User: The target is an Imm30 family immunity protein from Nostoc sp.

Target sequence: MNQNNLLAILRQNRLMQTQQQVTDFENALAEIANNPEQQNLSAYHLILDGQCQQPEVMFSLIDFLESFDIEEQIAAFIKVVPQLMINAPEWTKIIHDRILNDDSAFM

Starting nanobody, numbered sequentially: EVQLQASGGGLVQAGGSLRLSCAASRSLLEVLIEGWYRQAPGKQRELVASIIGEAVTIYPDSVKGRFAISRDNAENTVYLQMNSLKPEDTAVYYCNTLGKRYRNFWGQGTQVTVSS

Folding the sequences together gives this model.
């Protein structure tokens, strides 16, 4: 299974302007979630896009990001936060706030 | 145990400025996220500034352009510069650090009072 191809499908369809884009995005995300690769965790964050027309579907990507160990998620997020503030500033603020409210992050 | 000490609060007229300081009692290795929060009586605590990693900053719209967070790594101190203060900024201000072991540290607050 080629993660680069799945990531390309997510990038091509993340605006979700048509139902086909939503379907293709959801199918690719589900396939990634069946065989997640921790080394790609920063790349998974960079799929977030503030121009997405279906934010409820984009929340599925956030749920996937949060399925990784919290230490790994935070490390990957911090690496790409400068680019995320350009591409998806409101999603970035949401992730930031959810990290600060996670009980395991306050241990 | 790390203790955070927030200081620099006080009484200031509207339009004035204050600079808050947050000093750690011990050096914090690999600080990940640092923030300033405020809580007015009867209200929930709210974020007013955050630094993520080396230099990415986040501000809510209510203070953007008026408040600036900065870090002095040599002194292990985080600052909040507050300009163009309004009576609505009156609150107890707290600092917070998310550190290396993903442990959150809170300081005692410092009172800021802005008179009209």
């Amino acid at each position: 299974m080629n993660q680069n191809n799945l990531l390309a499908i997510l990038r091509q369809n993340r605006l979700m302007q048509t139902q086909q884009q939503v379907t293709d995005f959801e199918n690719a995300l589900a396939e990634i979630a069946n065989n997640p690769e921790q080394q790609n965790l920063s790349a998974y964050h960079l799929i977030l896009d503030g121009q997405c027309q279906q934010p409820e579907v984009m929340f599925s990507l956030i749920d996937f990001l949060e399925s990784f160990d919290i230490e790994e998620q935070i490390a990957a997020f911090i690496k790409v936060v400068p680019q995320l503030m350009i591409n998806a500033p409101e999603w970035t603020k949401i992730i930031h706030d959810r990290i600060l409210n996670d009980d395991s992050a306050f241990m | 145990e790390v203790q955070l000490q927030a200081s620099g609060g006080g009484l200031v007229q509207a339009g004035g400025s204050l600079r808050l300081s947050c000093a750690a009692s011990r050096s914090l290795l690999e600080v990940l996220i640092e923030g300033w929060y405020r809580q007015a009586p009867g209200k929930q605590r709210e974020l007013v500034a955050s630094i993520i990693g080396e230099a990415v900053t986040i501000y809510p719209d209510s203070v953007k352009g008026r408040f600036a967070i900065s870090r002095d790594n040599a002194e292990n101190t985080v600052y909040l510069q507050m300009n163009s203060l309004k009576p609505e900024d009156t609150a107890v201000y707290y600092c917070n650090t998310l550190g290396k072991r993903y442990r959150n540290f809170w300081g005692q607050g410092t009172q800021v009072t802005v008179s009209s």

Model: All structures and binding outcomes here are computed predictions, and none has been measured.

User: What does I58→T do in the binder's CDR2?

Model: Predicted binding is much weaker, so the start remains the working design. I58 lies against target K93 and H96; with threonine, the binder has no reliable placement. A shorter, polar side chain probably covers that surface poorly.

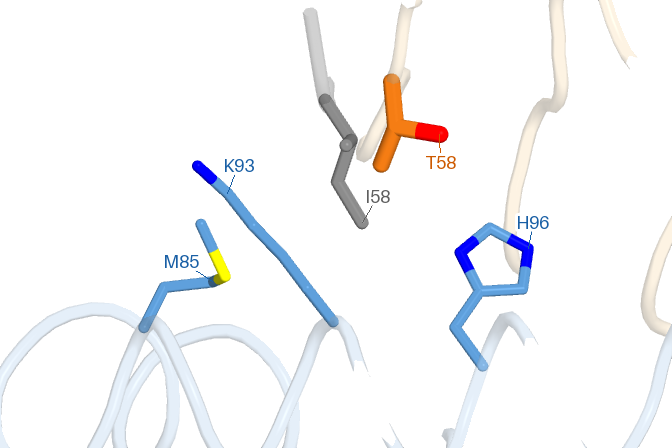
I58→T by target M85, K93 and H96, with the old side chain gray, the new orange and the target blue. Only one of the repeated predictions is pictured each time, with dashes for its possible hydrogen bonds; the text counts only contacts that most of the models share.

User: And V56→W with Y102→P?

Model: The pair weakens predicted binding and is dropped. W56 keeps valine's partners, target V81, P82 and M85, while position 102 in CDR3 has no steady contact before or after. Binder I58 loses target K93, though contacts appear elsewhere. Neither change can be blamed separately.

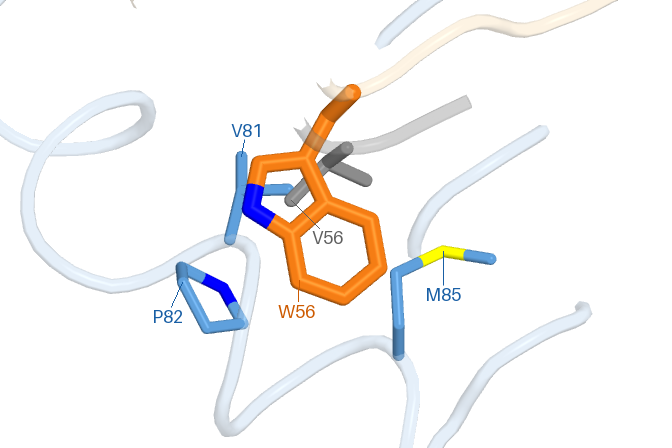
V56→W beside target V81, P82 and M85.

User: What about A55→E in CDR2?

Model: Predicted binding is stronger, making this the working design. Neither residue holds a contact, so any effect is probably indirect. Binder I58 gains target M85, while binder R103 loses target M107.

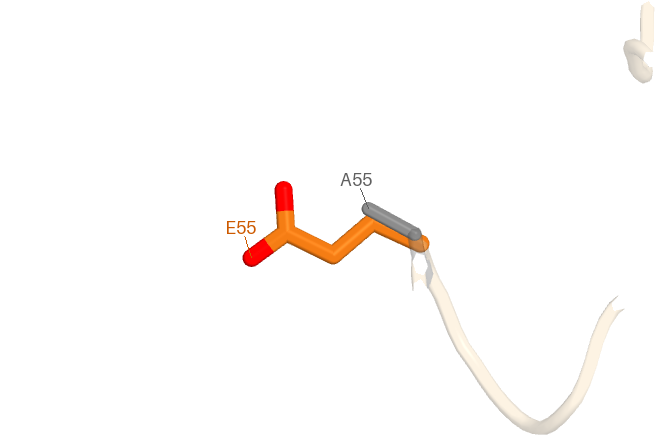
A55→E, with no target residue close enough to draw.

User: Next is R101→S in CDR3.

Model: This strengthens predicted binding and is carried forward. Arginine only grazes target E71, and serine has no lasting contact. The opposite charges apparently contribute little, but the contacts don't explain the gain.

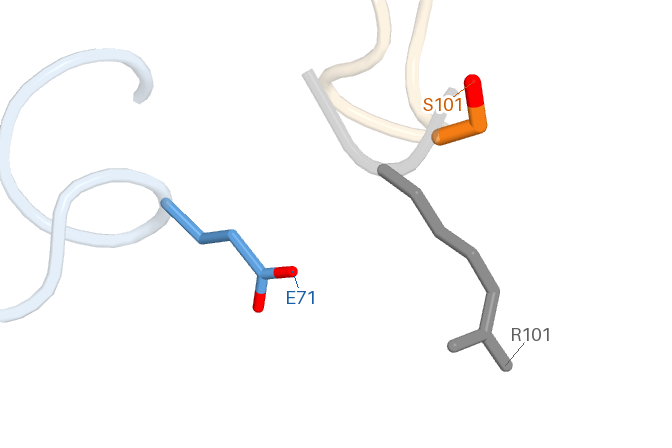
R101→S near target E71.

User: How does I52→L fare in CDR2?

Model: Predicted binding is about the same, and I52 stays. Leucine retains target F77, V81 and H96 and adds I78, but the binder shifts, and its I33 and L47 lose H96. This largely hydrophobic patch seems to accept either shape.

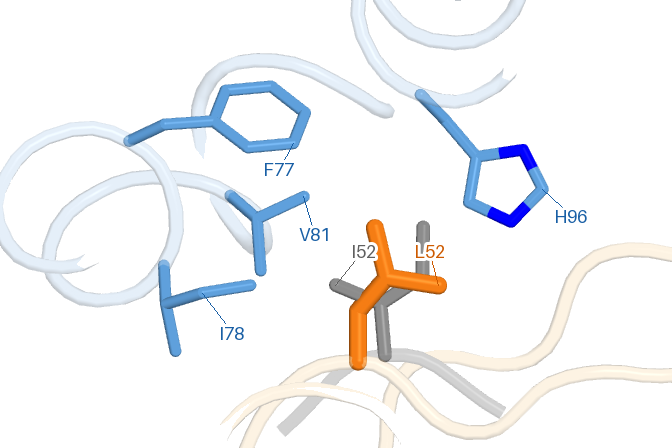
I52→L among target F77, I78, V81 and H96.

User: What about V31→A with I58→L?

Model: Together they give stronger predicted binding and join the working design. Position 31 in CDR1 has no steady contact either way. L58 meets target M85, K93 and H96, as isoleucine does. Its different branching may fit better, but the credit can't be divided.

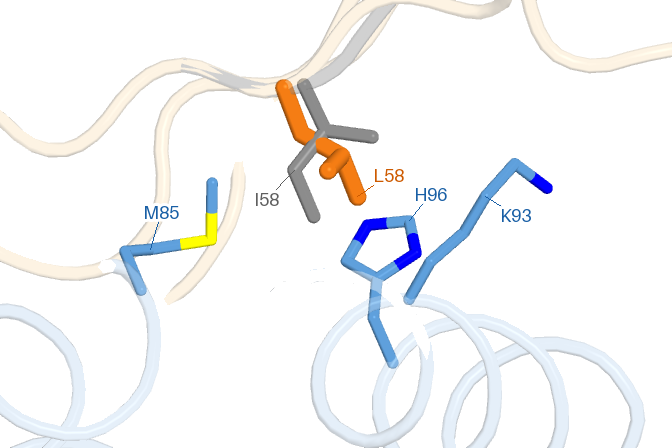
I58→L against target M85, K93 and H96.

User: And L32→I with G53→R?

Model: Predicted binding becomes far weaker, so both are discarded. In CDR1, I32 preserves leucine's contact with target I78. In CDR2, glycine only brushes I78, whereas arginine presses against it. A bulky, charged residue may suit that hydrophobic spot badly, though its effect isn't isolated.

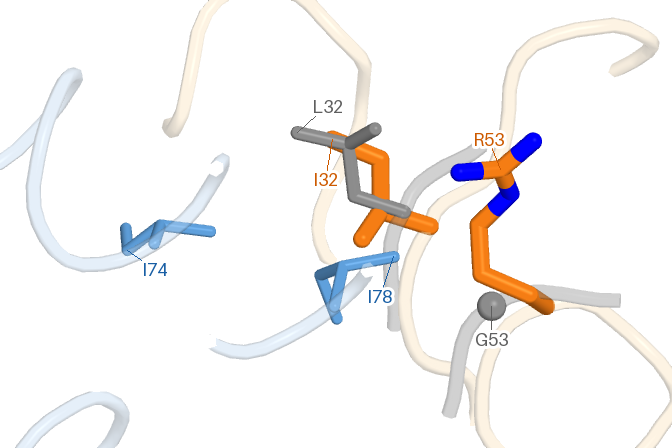
L32→I and G53→R near target I74 and I78.

User: What happens with L58→M and F105→W?

Model: The result is weaker predicted binding, and neither is kept. M58 adds target T92 to leucine's partners, while W105 in CDR3 loses phenylalanine's faint contact with target M107. Either change could be responsible.

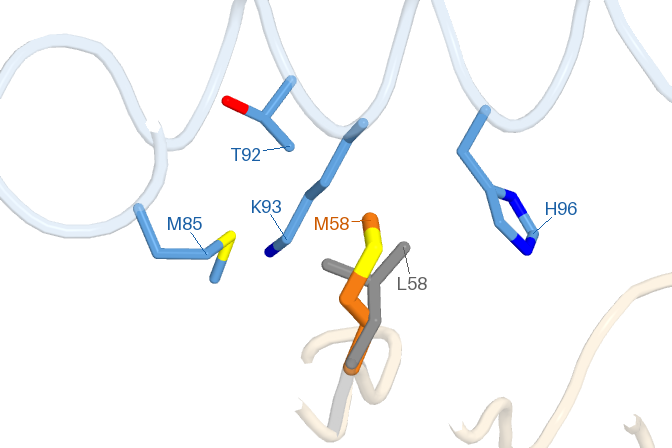
L58→M beside target M85, T92, K93 and H96.

User: How about L32→N with S50→T?

Model: Predicted binding is far weaker, leaving the working design unchanged. Originally L32 covers target I78, and S50 in CDR2 hydrogen-bonds to target H96; afterwards, no dependable pose emerges. Asparagine may be too polar for I78, or threonine's extra methyl may crowd H96.

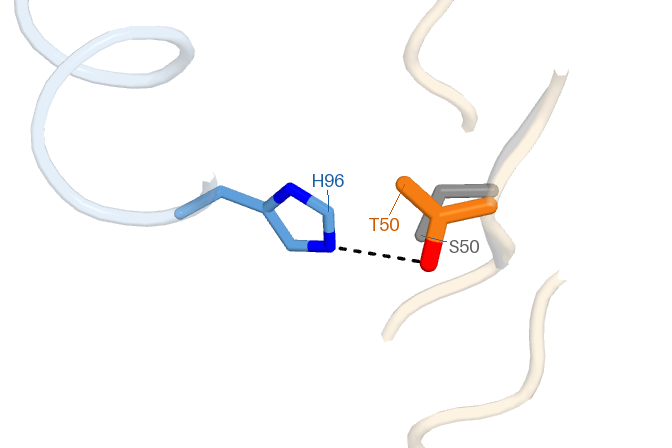
S50→T beside target H96.

User: And V56→M with Y102→T?

Model: These also leave predicted binding much weaker and are set aside. In the working design, V56 touches target V81, P82 and M85, and Y102 now rests on target E71 and I74. The variant can't be placed confidently, and disturbing either patch could account for that.

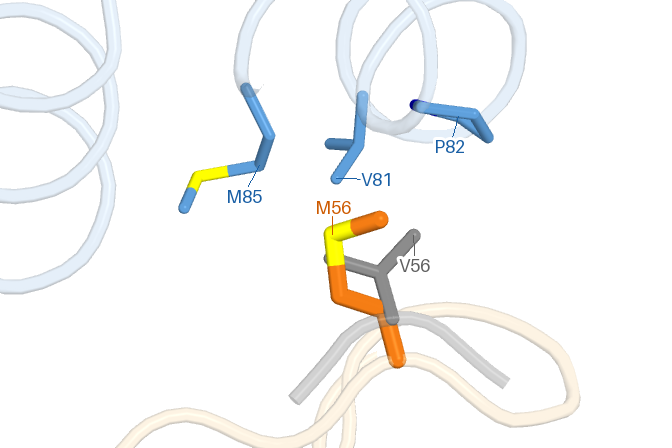
V56→M by target V81, P82 and M85.

User: What do K100→P and N104→L do in CDR3?

Model: Predicted binding gets stronger, and both enter the working design. Binder position 100 has no steady contact either way. N104 skims target L100, S104, A105 and F106, whereas leucine skims only L100. Proline might stiffen the loop, but the contacts offer no clear explanation.

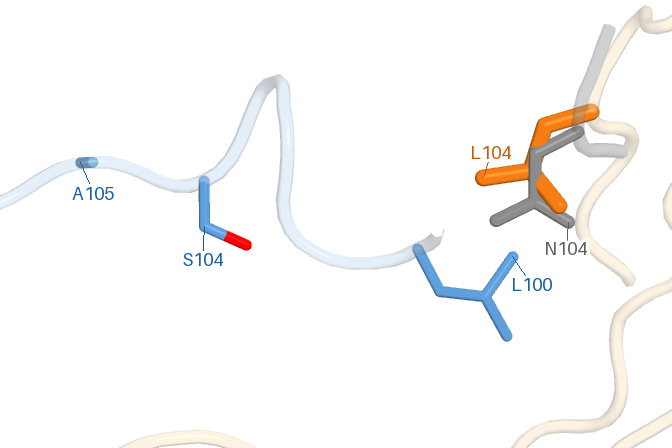
N104→L near target L100, S104 and A105.

User: What about E54→G in CDR2?

Model: Predicted binding is essentially unchanged, so E54 stays. Neither residue engages the target, and binder L104 settles against target L100 without evident benefit.

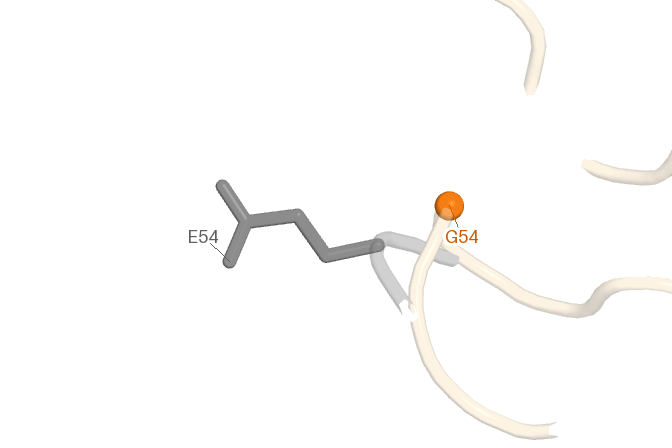
E54→G, with no target residue near enough to show.

User: And L58→F?

Model: Much weaker predicted binding follows, and leucine is retained. The ring keeps target M85, K93 and H96 and reaches T92, but binder I33, L47 and S50 all lose their packing against H96. Its bulk probably pushes those neighbors away.

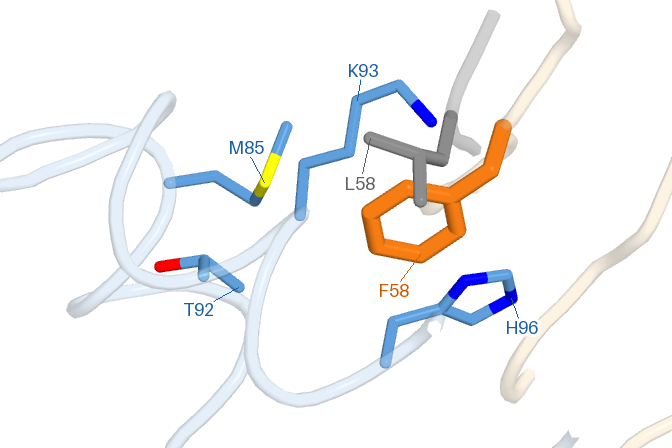
L58→F among target M85, T92, K93 and H96.

User: How do L98→I and Y102→R fare in CDR3?

Model: They weaken predicted binding sharply and aren't adopted. Both original residues touch target I74, with Y102 also meeting E71; the variant has no trustworthy pose. Arginine could in principle pair with E71, but that possibility doesn't rescue this combination.

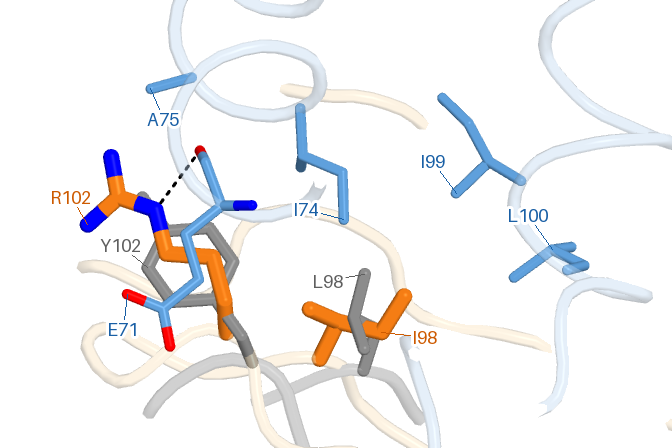
L98→I and Y102→R near target E71, I74, A75, I99 and L100.

User: What does S50→L do?

Model: Predicted binding is far weaker, so serine stays. Its hydrogen bond to target H96 is impossible for leucine, and the binder's placement becomes uncertain. Taken with the earlier threonine design, this suggests that both small size and a hydroxyl matter.

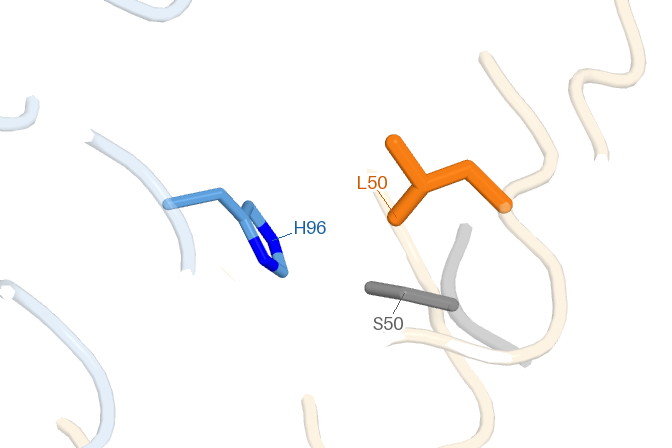
S50→L next to target H96.

User: And I33→F with L98→F?

Model: Predicted binding holds about level, and the working design stands. In CDR1, F33 extends from target H96 to I74, F77, I99 and L100, while F98 keeps target I74 and adds L100. Binder V56 loses target M85, however. There seems to be room for rings, without a net gain.

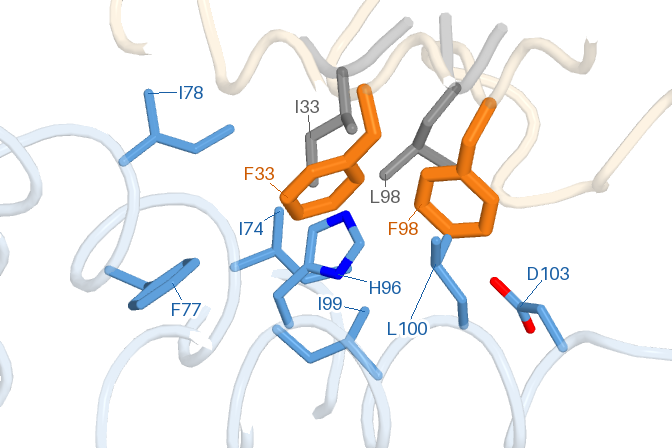
I33→F and L98→F near target I74, F77, H96, I99 and L100.

User: What about Y102→I alone?

Model: It makes predicted binding much weaker and is dropped. Tyrosine spans target E71 and I74, while isoleucine yields no convincing pose. Hydrophobicity alone seems insufficient; the ring's reach or its hydroxyl probably matters.

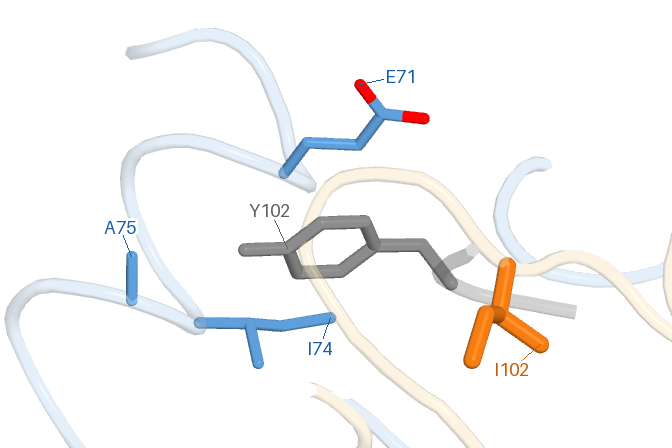
Y102→I beside target E71, I74 and A75.

User: And I52→T with G53→Y?

Model: Predicted binding is far weaker, so neither is carried forward. The binder adopts a different pose: T52 leaves target F77 and V81 for K93 and D97, keeping H96 and hydrogen-bonding to D97. Y53 lacks even glycine's light touch on target I78. Lost hydrophobic contact or added bulk could drive the move.

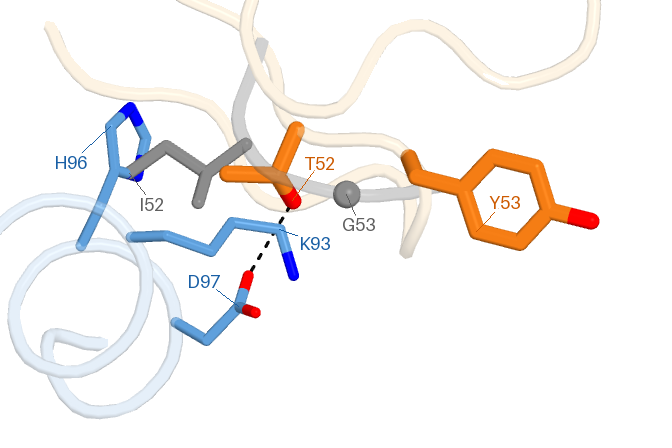
I52→T and G53→Y with target K93, H96 and D97, the old binder laid onto the new pose.

User: Which design comes out best?

Model: The one carrying V31→A, A55→E, I58→L, K100→P, R101→S and N104→L, with far stronger predicted binding than the start and a confidently modelled interface.

Its sequence: EVQLQASGGGLVQAGGSLRLSCAASRSLLEALIEGWYRQAPGKQRELVASIIGEEVTLYPDSVKGRFAISRDNAENTVYLQMNSLKPEDTAVYYCNTLGPSYRLFWGQGTQVTVSS

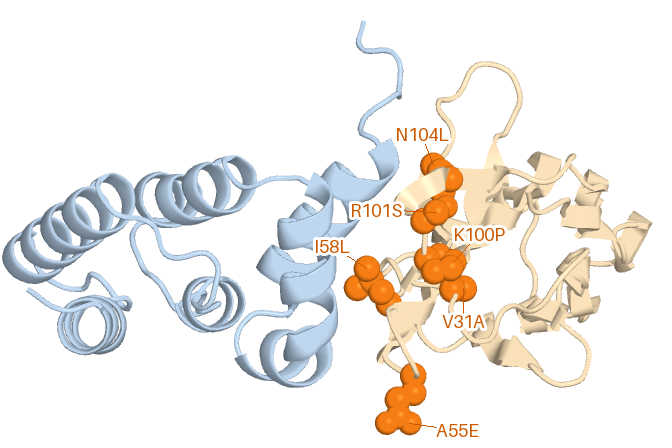
The final complex, with the target pale blue, the binder pale orange and side chains differing from the start as orange spheres.

User: What does this target want from a binder?

Model: The predictions favor hydrophobic cover for its helices, plus a hydrogen bond from a small serine at binder position 50 to target H96. Binder I33, framework L47, I52 and L58 also surround that histidine.

Position 58 favors a medium aliphatic side chain against target M85, K93 and H96, and position 52 accepts isoleucine or leucine against target F77 and V81. Position 102 favors tyrosine across target E71 and I74. Binder L32, V56 and L98 cover target I78, the V81/P82/M85 patch and I74 respectively, although none is changed alone.

The predictions argue against threonine or phenylalanine at 58, enlarging S50 and replacing Y102. Bulk at G53 and polar residues at 32 or 52 also look risky, on evidence from paired changes only. Extra contacts don't ensure stronger predicted binding, and gains can come from loop positions at the interface's edge, such as 55 and 101.